The target is a SET domain-containing protein from Palleronia.

Target sequence: MLLVKHFVSTSSIHNLGLFIGEAVIKDCPIWRFEPEYDVEIPETILDEFDDTLRHLVLDCAEYFSDRRIYRLGNDADIFMNHSETPNLIDLGDVMIAARDIAVGEELTCDYRKVHVANYRPPGERVLEIPPP

Starting binder: GSAEKFRELLKQPLTAEERRSLFSLFVLAKEGLSRDHFEVAARPFLERGVPLDEVIAYIEEEAGVKVPPDSR

Every structure and outcome here is a computed prediction, with no measured affinity behind it.

The first step is R19Y, in the binder's second helix, where the arginine lies against the target's H55 and forms a salt bridge with its D59. With this edit, affinity for the target will probably fall sharply. The variant has no reliable modelled placement, so its contacts cannot be read. Losing the charge pair may be costly, or the ring may fit poorly among its present neighbours. The starting design remains the parent.

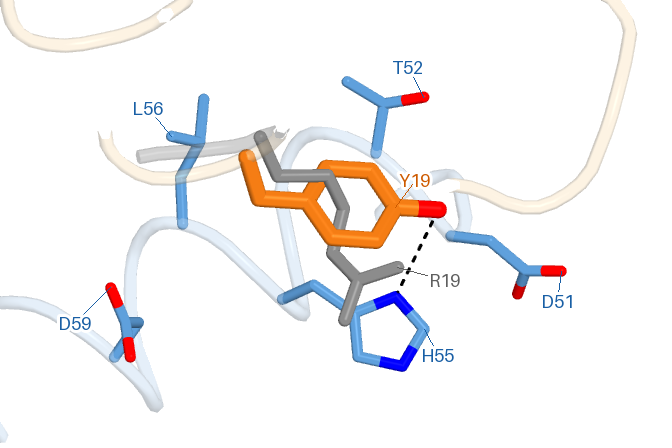
R19Y is shown with the old side chain in gray, the new one in orange, and target residues D51, T52, H55, L56 and D59 in blue. Each close-up shows one of several predicted models, with close polar atoms joined by dashes; the text follows the consensus of the predictions, so the two can differ.

Step 2 is H37L, in the third helix. The histidine hydrogen-bonds to the backbone of the target's V8 and rests on its V8 and L16. Judged against the parent, H37L confers improved predicted binding. Leucine gives up the hydrogen bond, keeps the packing and also reaches the target's S9. This largely nonpolar strand surface seems to value a close hydrophobic fit above that polar link. H37L is carried forward.

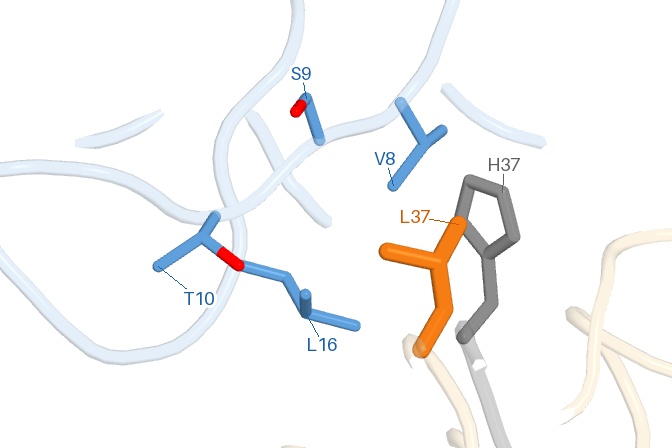
H37L is shown with target residues V8, S9, T10 and L16.

Step 3 tries R19Y on the new parent, again replacing the arginine that meets the target's H55 and D59. The computed effect on binding is strongly unfavorable, and no dependable complex emerges. Leucine at binder position 37 evidently does not make up for this exchange, and the parent stays.

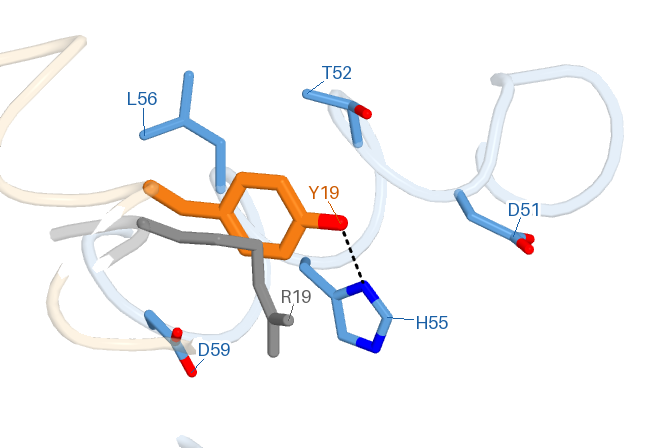
R19Y is shown with target residues D51, T52, H55, L56 and D59.

Step 4 is A16L, in the second helix, where the alanine only grazes the target's D59. The A16L form is predicted to grip the target less tightly than the parent. Leucine does settle against D59, and the binder's V27 picks up contact with the target's N74. The added contact may be a poor trade because it puts a greasy side chain against a carboxylate that prefers water or a polar partner. The edit is dropped.

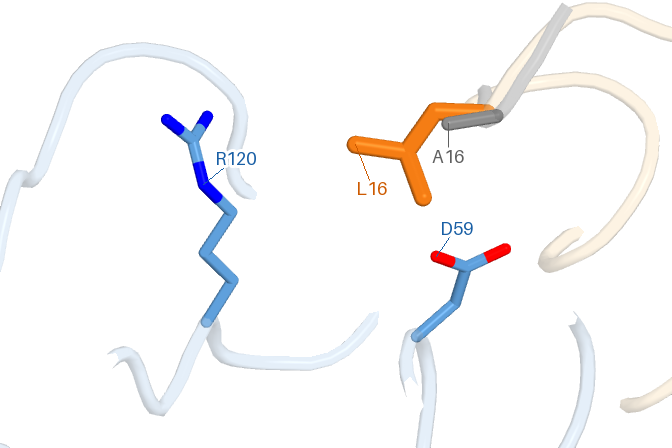
A16L is shown with target residues D59 and R120.

Step 5 combines R20I, L28F, L33Y and L37Y. In the parent, R20 touches the target's C60, L28 covers its L16 and F79, L33 rests on its V8, and L37 spans its V8, S9 and L16. With these edits, affinity will probably drop steeply. The model cannot place the variant with any certainty. Turning three leucines into aromatics could overcrowd neighbouring patches, but the arginine goes too, and no single edit can be blamed. None is kept.

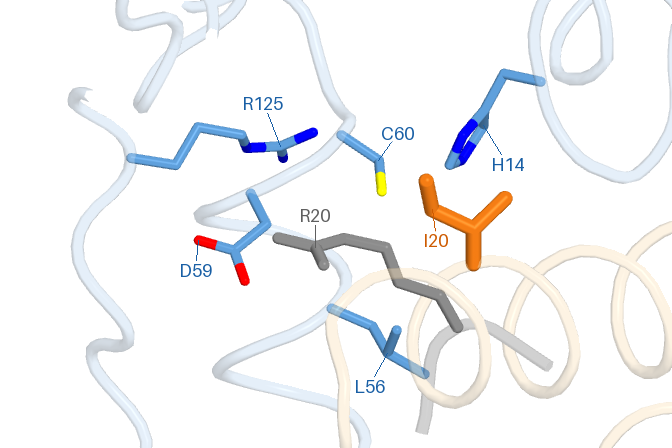
R20I is shown with target residues H14, L56, D59, C60 and R125.

Step 6 makes R19Q, F23W, K30A and E31D along the second helix. On the target, R19 meets H55 and D59, F23 sits among L56, C60, L72 and I78, K30 hydrogen-bonds to the N74 backbone, and E31 leans on D75. Relative to the parent, the set confers greatly diminished predicted binding, and its position on the target is unresolved. It removes the side chains behind a salt bridge and a hydrogen bond while enlarging a central ring, any of which might matter. The parent is unchanged.

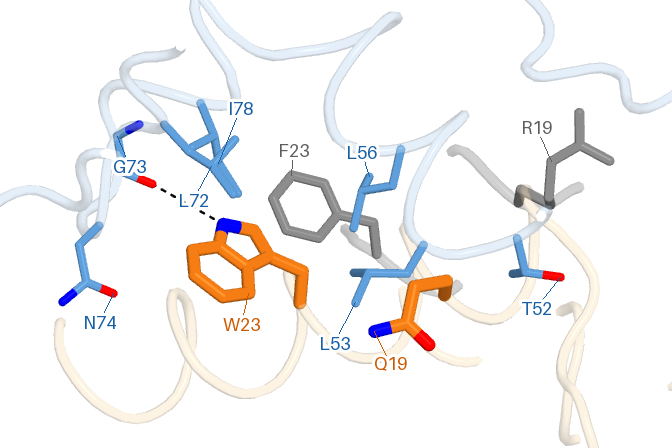
F23W and R19Q are shown with target residues T52, L53, L56, L72, G73, N74 and I78.

Step 7 brings together A16K, R19Y, F23Q and L46E. A16 brushes the target's D59, R19 lies on H55 and pairs with D59, and F23 contacts L56, C60, L72 and I78. L46, in the third helix, has no lasting contact with the target. The computed effect on binding is favorable, and all four edits pass into the parent.

K16 forms a salt bridge with the target's E128, and Y19 lies across its H55, L56 and D59. Q23 keeps contact with C60 and I78 and adds a hydrogen bond to the G73 backbone, while E46 stays clear of the interface. Elsewhere, the binder's L10 gains a backbone hydrogen bond to the target's T52, R20 packs against the target's I78 and bonds to its backbone, and L37 loses touch with the target's L16. Since R19Y alone was predicted to hurt, context appears to matter. Perhaps the slimmer Q23 leaves L56 free for the tyrosine, or K16 replaces the lost positive charge, but this step cannot divide the credit.

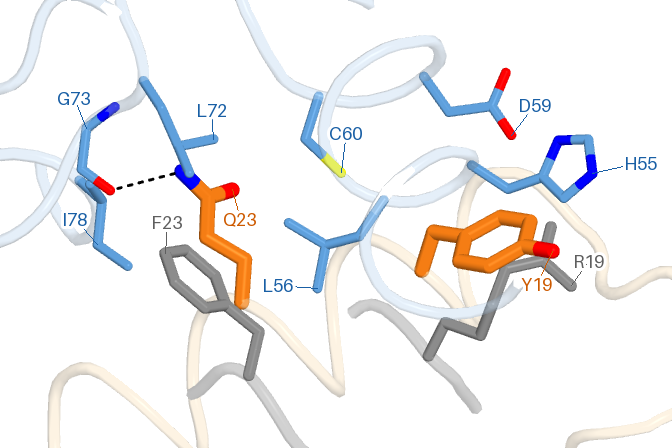
F23Q and R19Y are shown with target residues H55, L56, D59, C60, L72, G73 and I78.

Step 8 is Q23K, replacing the glutamine that touches the target's C60 and I78 and bonds to its G73 backbone. The Q23K form is expected to hold the target far less tightly, and no trustworthy arrangement is found for it. This site has housed both phenylalanine and glutamine, so the likely difficulty is enclosing a full charge among mostly nonpolar neighbours. Q23 stays.

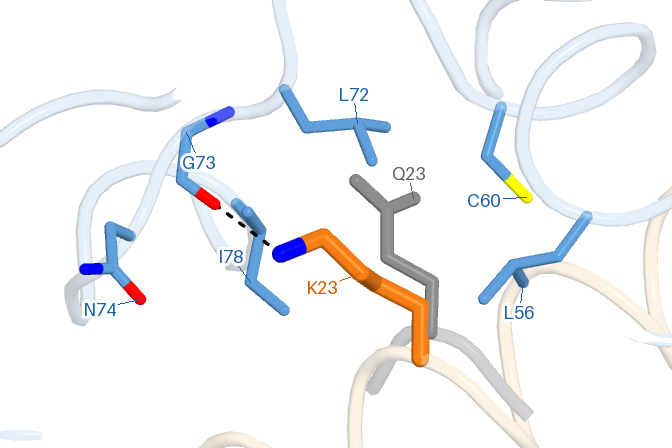
Q23K is shown with target residues L56, C60, L72, G73, N74 and I78.

Step 9 is A63M, in the fourth helix, where the alanine makes no sustained contact with the target. With this edit, affinity will probably increase. Methionine also stays off the target, and the only gain in contact is between the binder's L37 and the target's S9. The contacts do not really explain the result, though better packing within the binder is one possibility. A63M joins the parent.

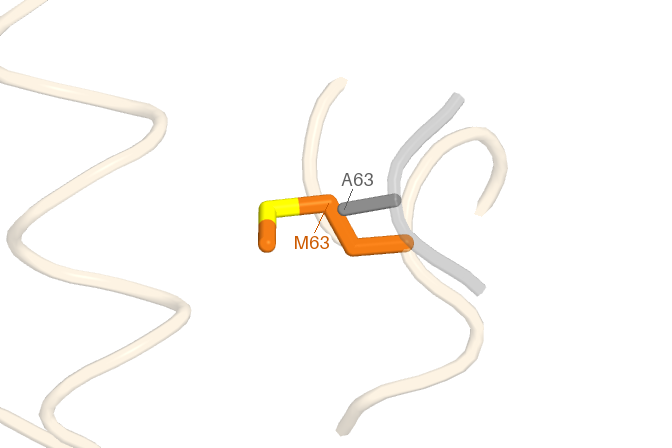
A63M is shown, with no target residue close enough to be drawn.

Step 10 is R20K. The arginine lies against the target's I78 and hydrogen-bonds to its backbone. Judged against the parent, R20K confers much weaker predicted binding. Lysine only skims the target's C60 and I78, and the hydrogen bond is gone. The charge is the same, so the site probably depends on arginine's reach and its flat, multi-donor guanidinium group. R20 is retained.

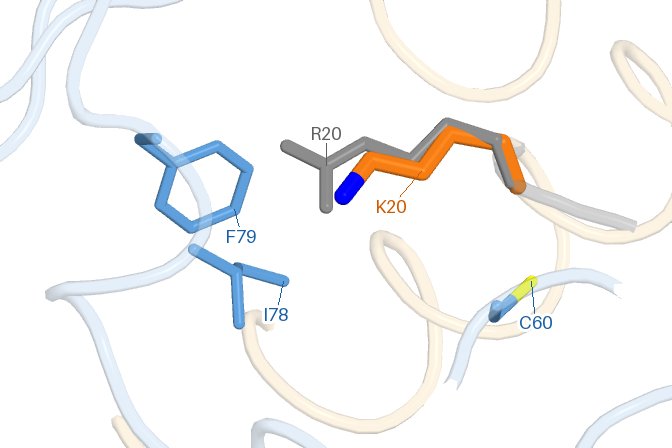
R20K is shown with target residues C60, I78 and F79.

Step 11 is S24P, at a serine in the second helix that sits against the target's F79. The computed effect on binding is severely unfavorable, with no credible bound arrangement to inspect. Proline lacks the backbone NH needed within a helix, so it probably distorts the segment that carries most of the interface. The edit is discarded.

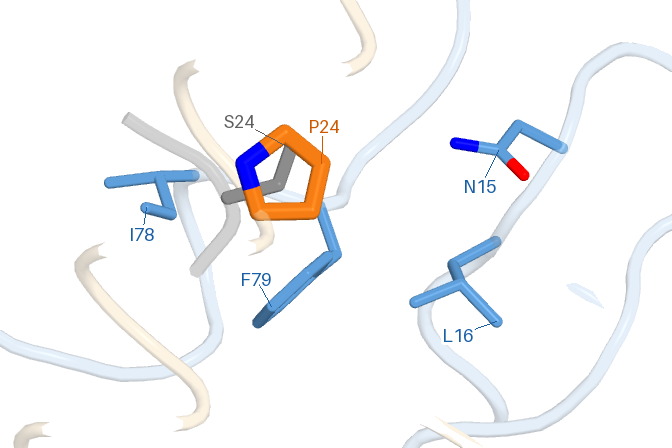
S24P is shown with target residues N15, L16, I78 and F79.

Step 12 is Y19F, which removes the hydroxyl from the ring lying on the target's H55, L56 and D59. The Y19F form is predicted to grip much less tightly. Phenylalanine contacts L56 and C60, leaving H55 and D59. The binder's L10 also loses its bond to the target's T52, and Q23 comes away from C60. Although the tyrosine shows no hydrogen bond of its own, its polar tip may keep the ring near H55 and D59 and so position its neighbours. Y19 stays.

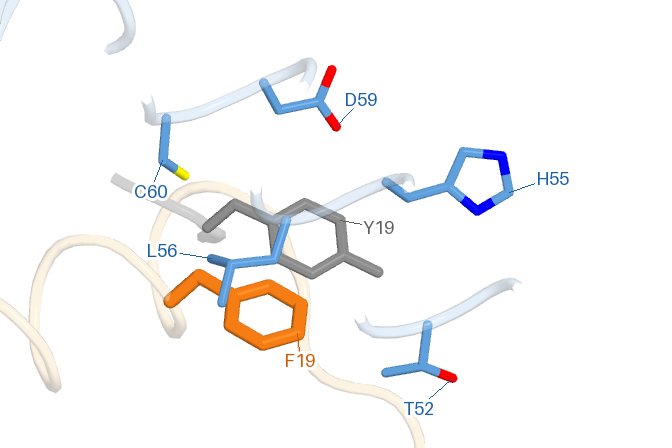
Y19F is shown with target residues T52, H55, L56, D59 and C60.

Step 13 combines Y19F, R20L, V27I and E31W. On the target, Y19 covers H55, L56 and D59, R20 bonds to the I78 backbone, V27 nestles among N74, D75, I78 and F79, and E31 just reaches D75 and A76. With this set, affinity will probably decrease a great deal, and the binding geometry is left uncertain. Y19F is already costly alone, and leucine cannot supply R20's hydrogen bond, so little can be concluded about V27I or E31W. The parent stands.

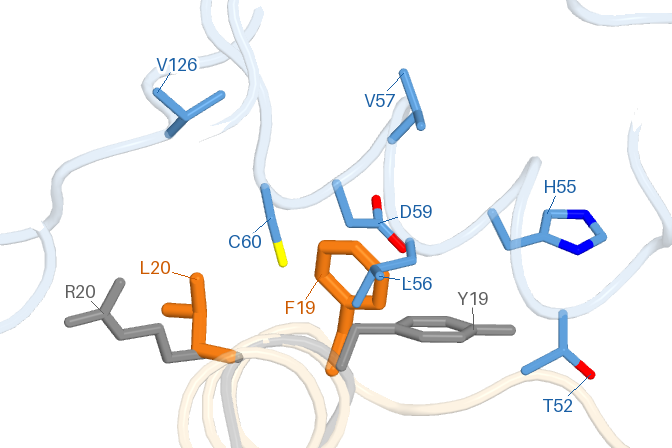
Y19F and R20L are laid onto the parent's pose, with target residues T52, H55, L56, V57, D59, C60 and V126.

Step 14 is S24Q, at the serine beside the target's F79. Compared with the parent, it confers diminished predicted binding. Glutamine touches both I78 and F79, and the binder's L10 gains packing on the target's T52. However, L28 leaves the target's L16, L37 leaves its S9, and V40 loses a backbone hydrogen bond to its N15. The longer side chain seems to prop the binder away from the strand surface. S24 is kept.

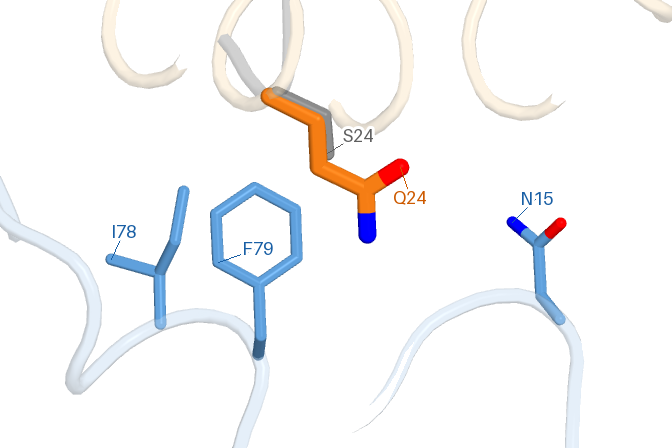
S24Q is shown with target residues N15, I78 and F79.

Step 15 makes R20F, S24L, E31H and L37Y. On the target, R20 engages I78, S24 meets F79, E31 lightly touches D75 and A76, and L37 rests on V8, S9 and L16. The computed effect on binding is heavily unfavorable, and the model settles on no convincing complex. Losing R20's hydrogen bond and enlarging position 24 both echo earlier setbacks, though neither is isolated here. All four edits are set aside.

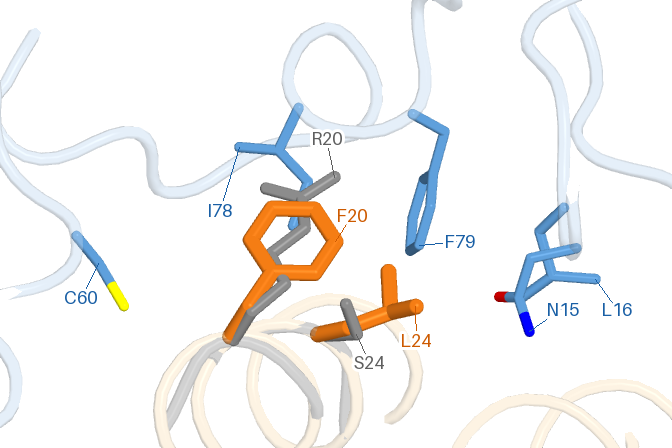
R20F and S24L are laid onto the parent's pose, with target residues N15, L16, C60, I78 and F79.

Step 16 combines L10Y, K16R, Y19F and S24L. L10, in the first helix, makes a backbone hydrogen bond to the target's T52. K16 now rests on the target's D59, Y19 on its H55, L56 and D59, and S24 on its F79. This form is expected to hold the target far less tightly, and it cannot be placed reliably. Y19F could account for much of the loss and added bulk at position 24 may contribute, leaving L10Y and K16R unjudged. The parent is unchanged.

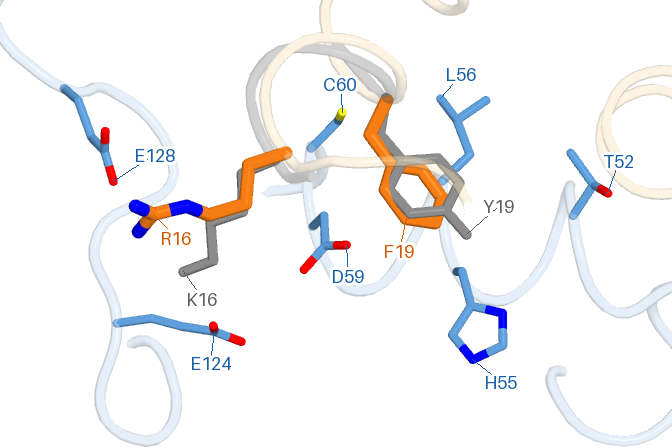
K16R and Y19F are laid onto the parent's pose, with target residues T52, H55, L56, D59, C60, E124 and E128.

Step 17 is Y19R, returning the starting residue to the position where tyrosine covers the target's H55, L56 and D59. With this edit, affinity will probably fall sharply. Arginine touches H55 and restores the D59 salt bridge but misses L56. The binder's E31 comes against the target's A76 and close to the like-charged D75, while L33 loses the target's V8 and V40 loses its bond to N15. With Q23 in place of phenylalanine, the binder may need the tyrosine to cover L56 and keep the whole interface seated. The edit is not kept.

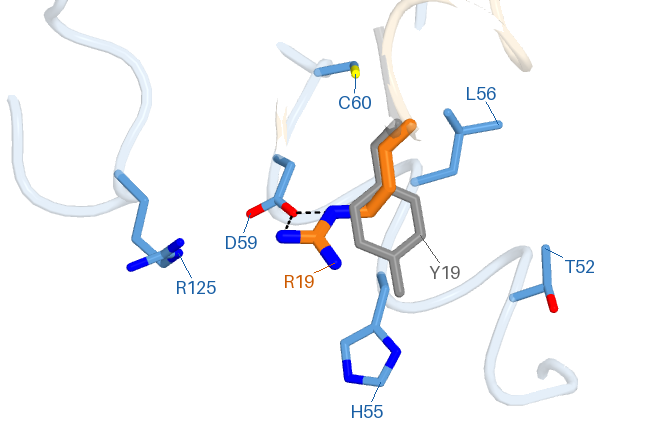
Y19R is shown with target residues T52, H55, L56, D59, C60 and R125.

The best design is the parent established at step 9, carrying A16K, R19Y, F23Q, H37L, L46E and A63M. Its interface is modelled with confidence, and it is predicted to bind far better than the starting design.

Final binder: GSAEKFRELLKQPLTKEEYRSLQSLFVLAKEGLSRDLFEVAARPFEERGVPLDEVIAYIEEEMGVKVPPDSR

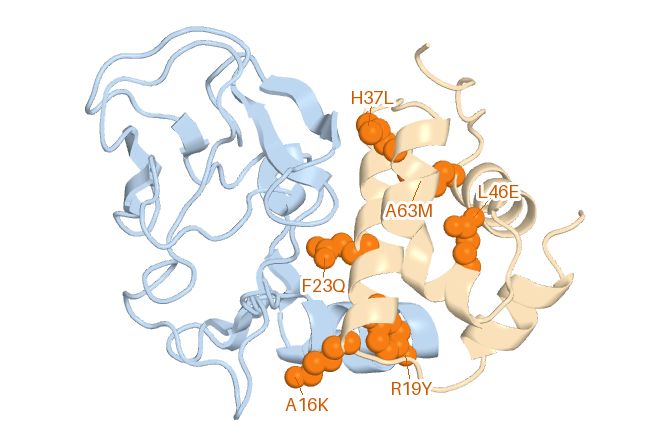
The whole final complex is shown with the target in pale blue, the binder in pale orange, and the side chains that differ from the start as orange spheres.

The predictions favor a binder whose second helix runs from the target's H55, L56 and D59 across to its I78 and F79. They favor tyrosine at position 19 alongside glutamine at 23, which reaches the target's G73 backbone, and arginine at 20 for the I78 backbone. Positions 19 and 23 are best considered together, since tyrosine is favored only in the background that also includes Q23, K16 and E46. Position 24 appears to need a small, helix-compatible residue against the target's F79. Lysine at 16 plausibly suits the acidic surface near the target's D59 and E128.

At the other end, the predictions favor leucine at 37 on the target's V8, S9 and L16. The binder's V27, L28, L33 and V40 supply further nonpolar packing, L22 meets the target's L56, and L10, K30 and V40 hydrogen-bond to its T52, N74 and N15 respectively, though none of these positions is tested alone. Methionine at 63 is favored without touching the target.

The predictions argue against leucine at 16, lysine at 20 or 23, proline or a longer side chain at 24, and phenylalanine or arginine at 19 once Q23 is present. Even conservative swaps can be costly here, and a larger side chain that gains a local contact can give up more elsewhere.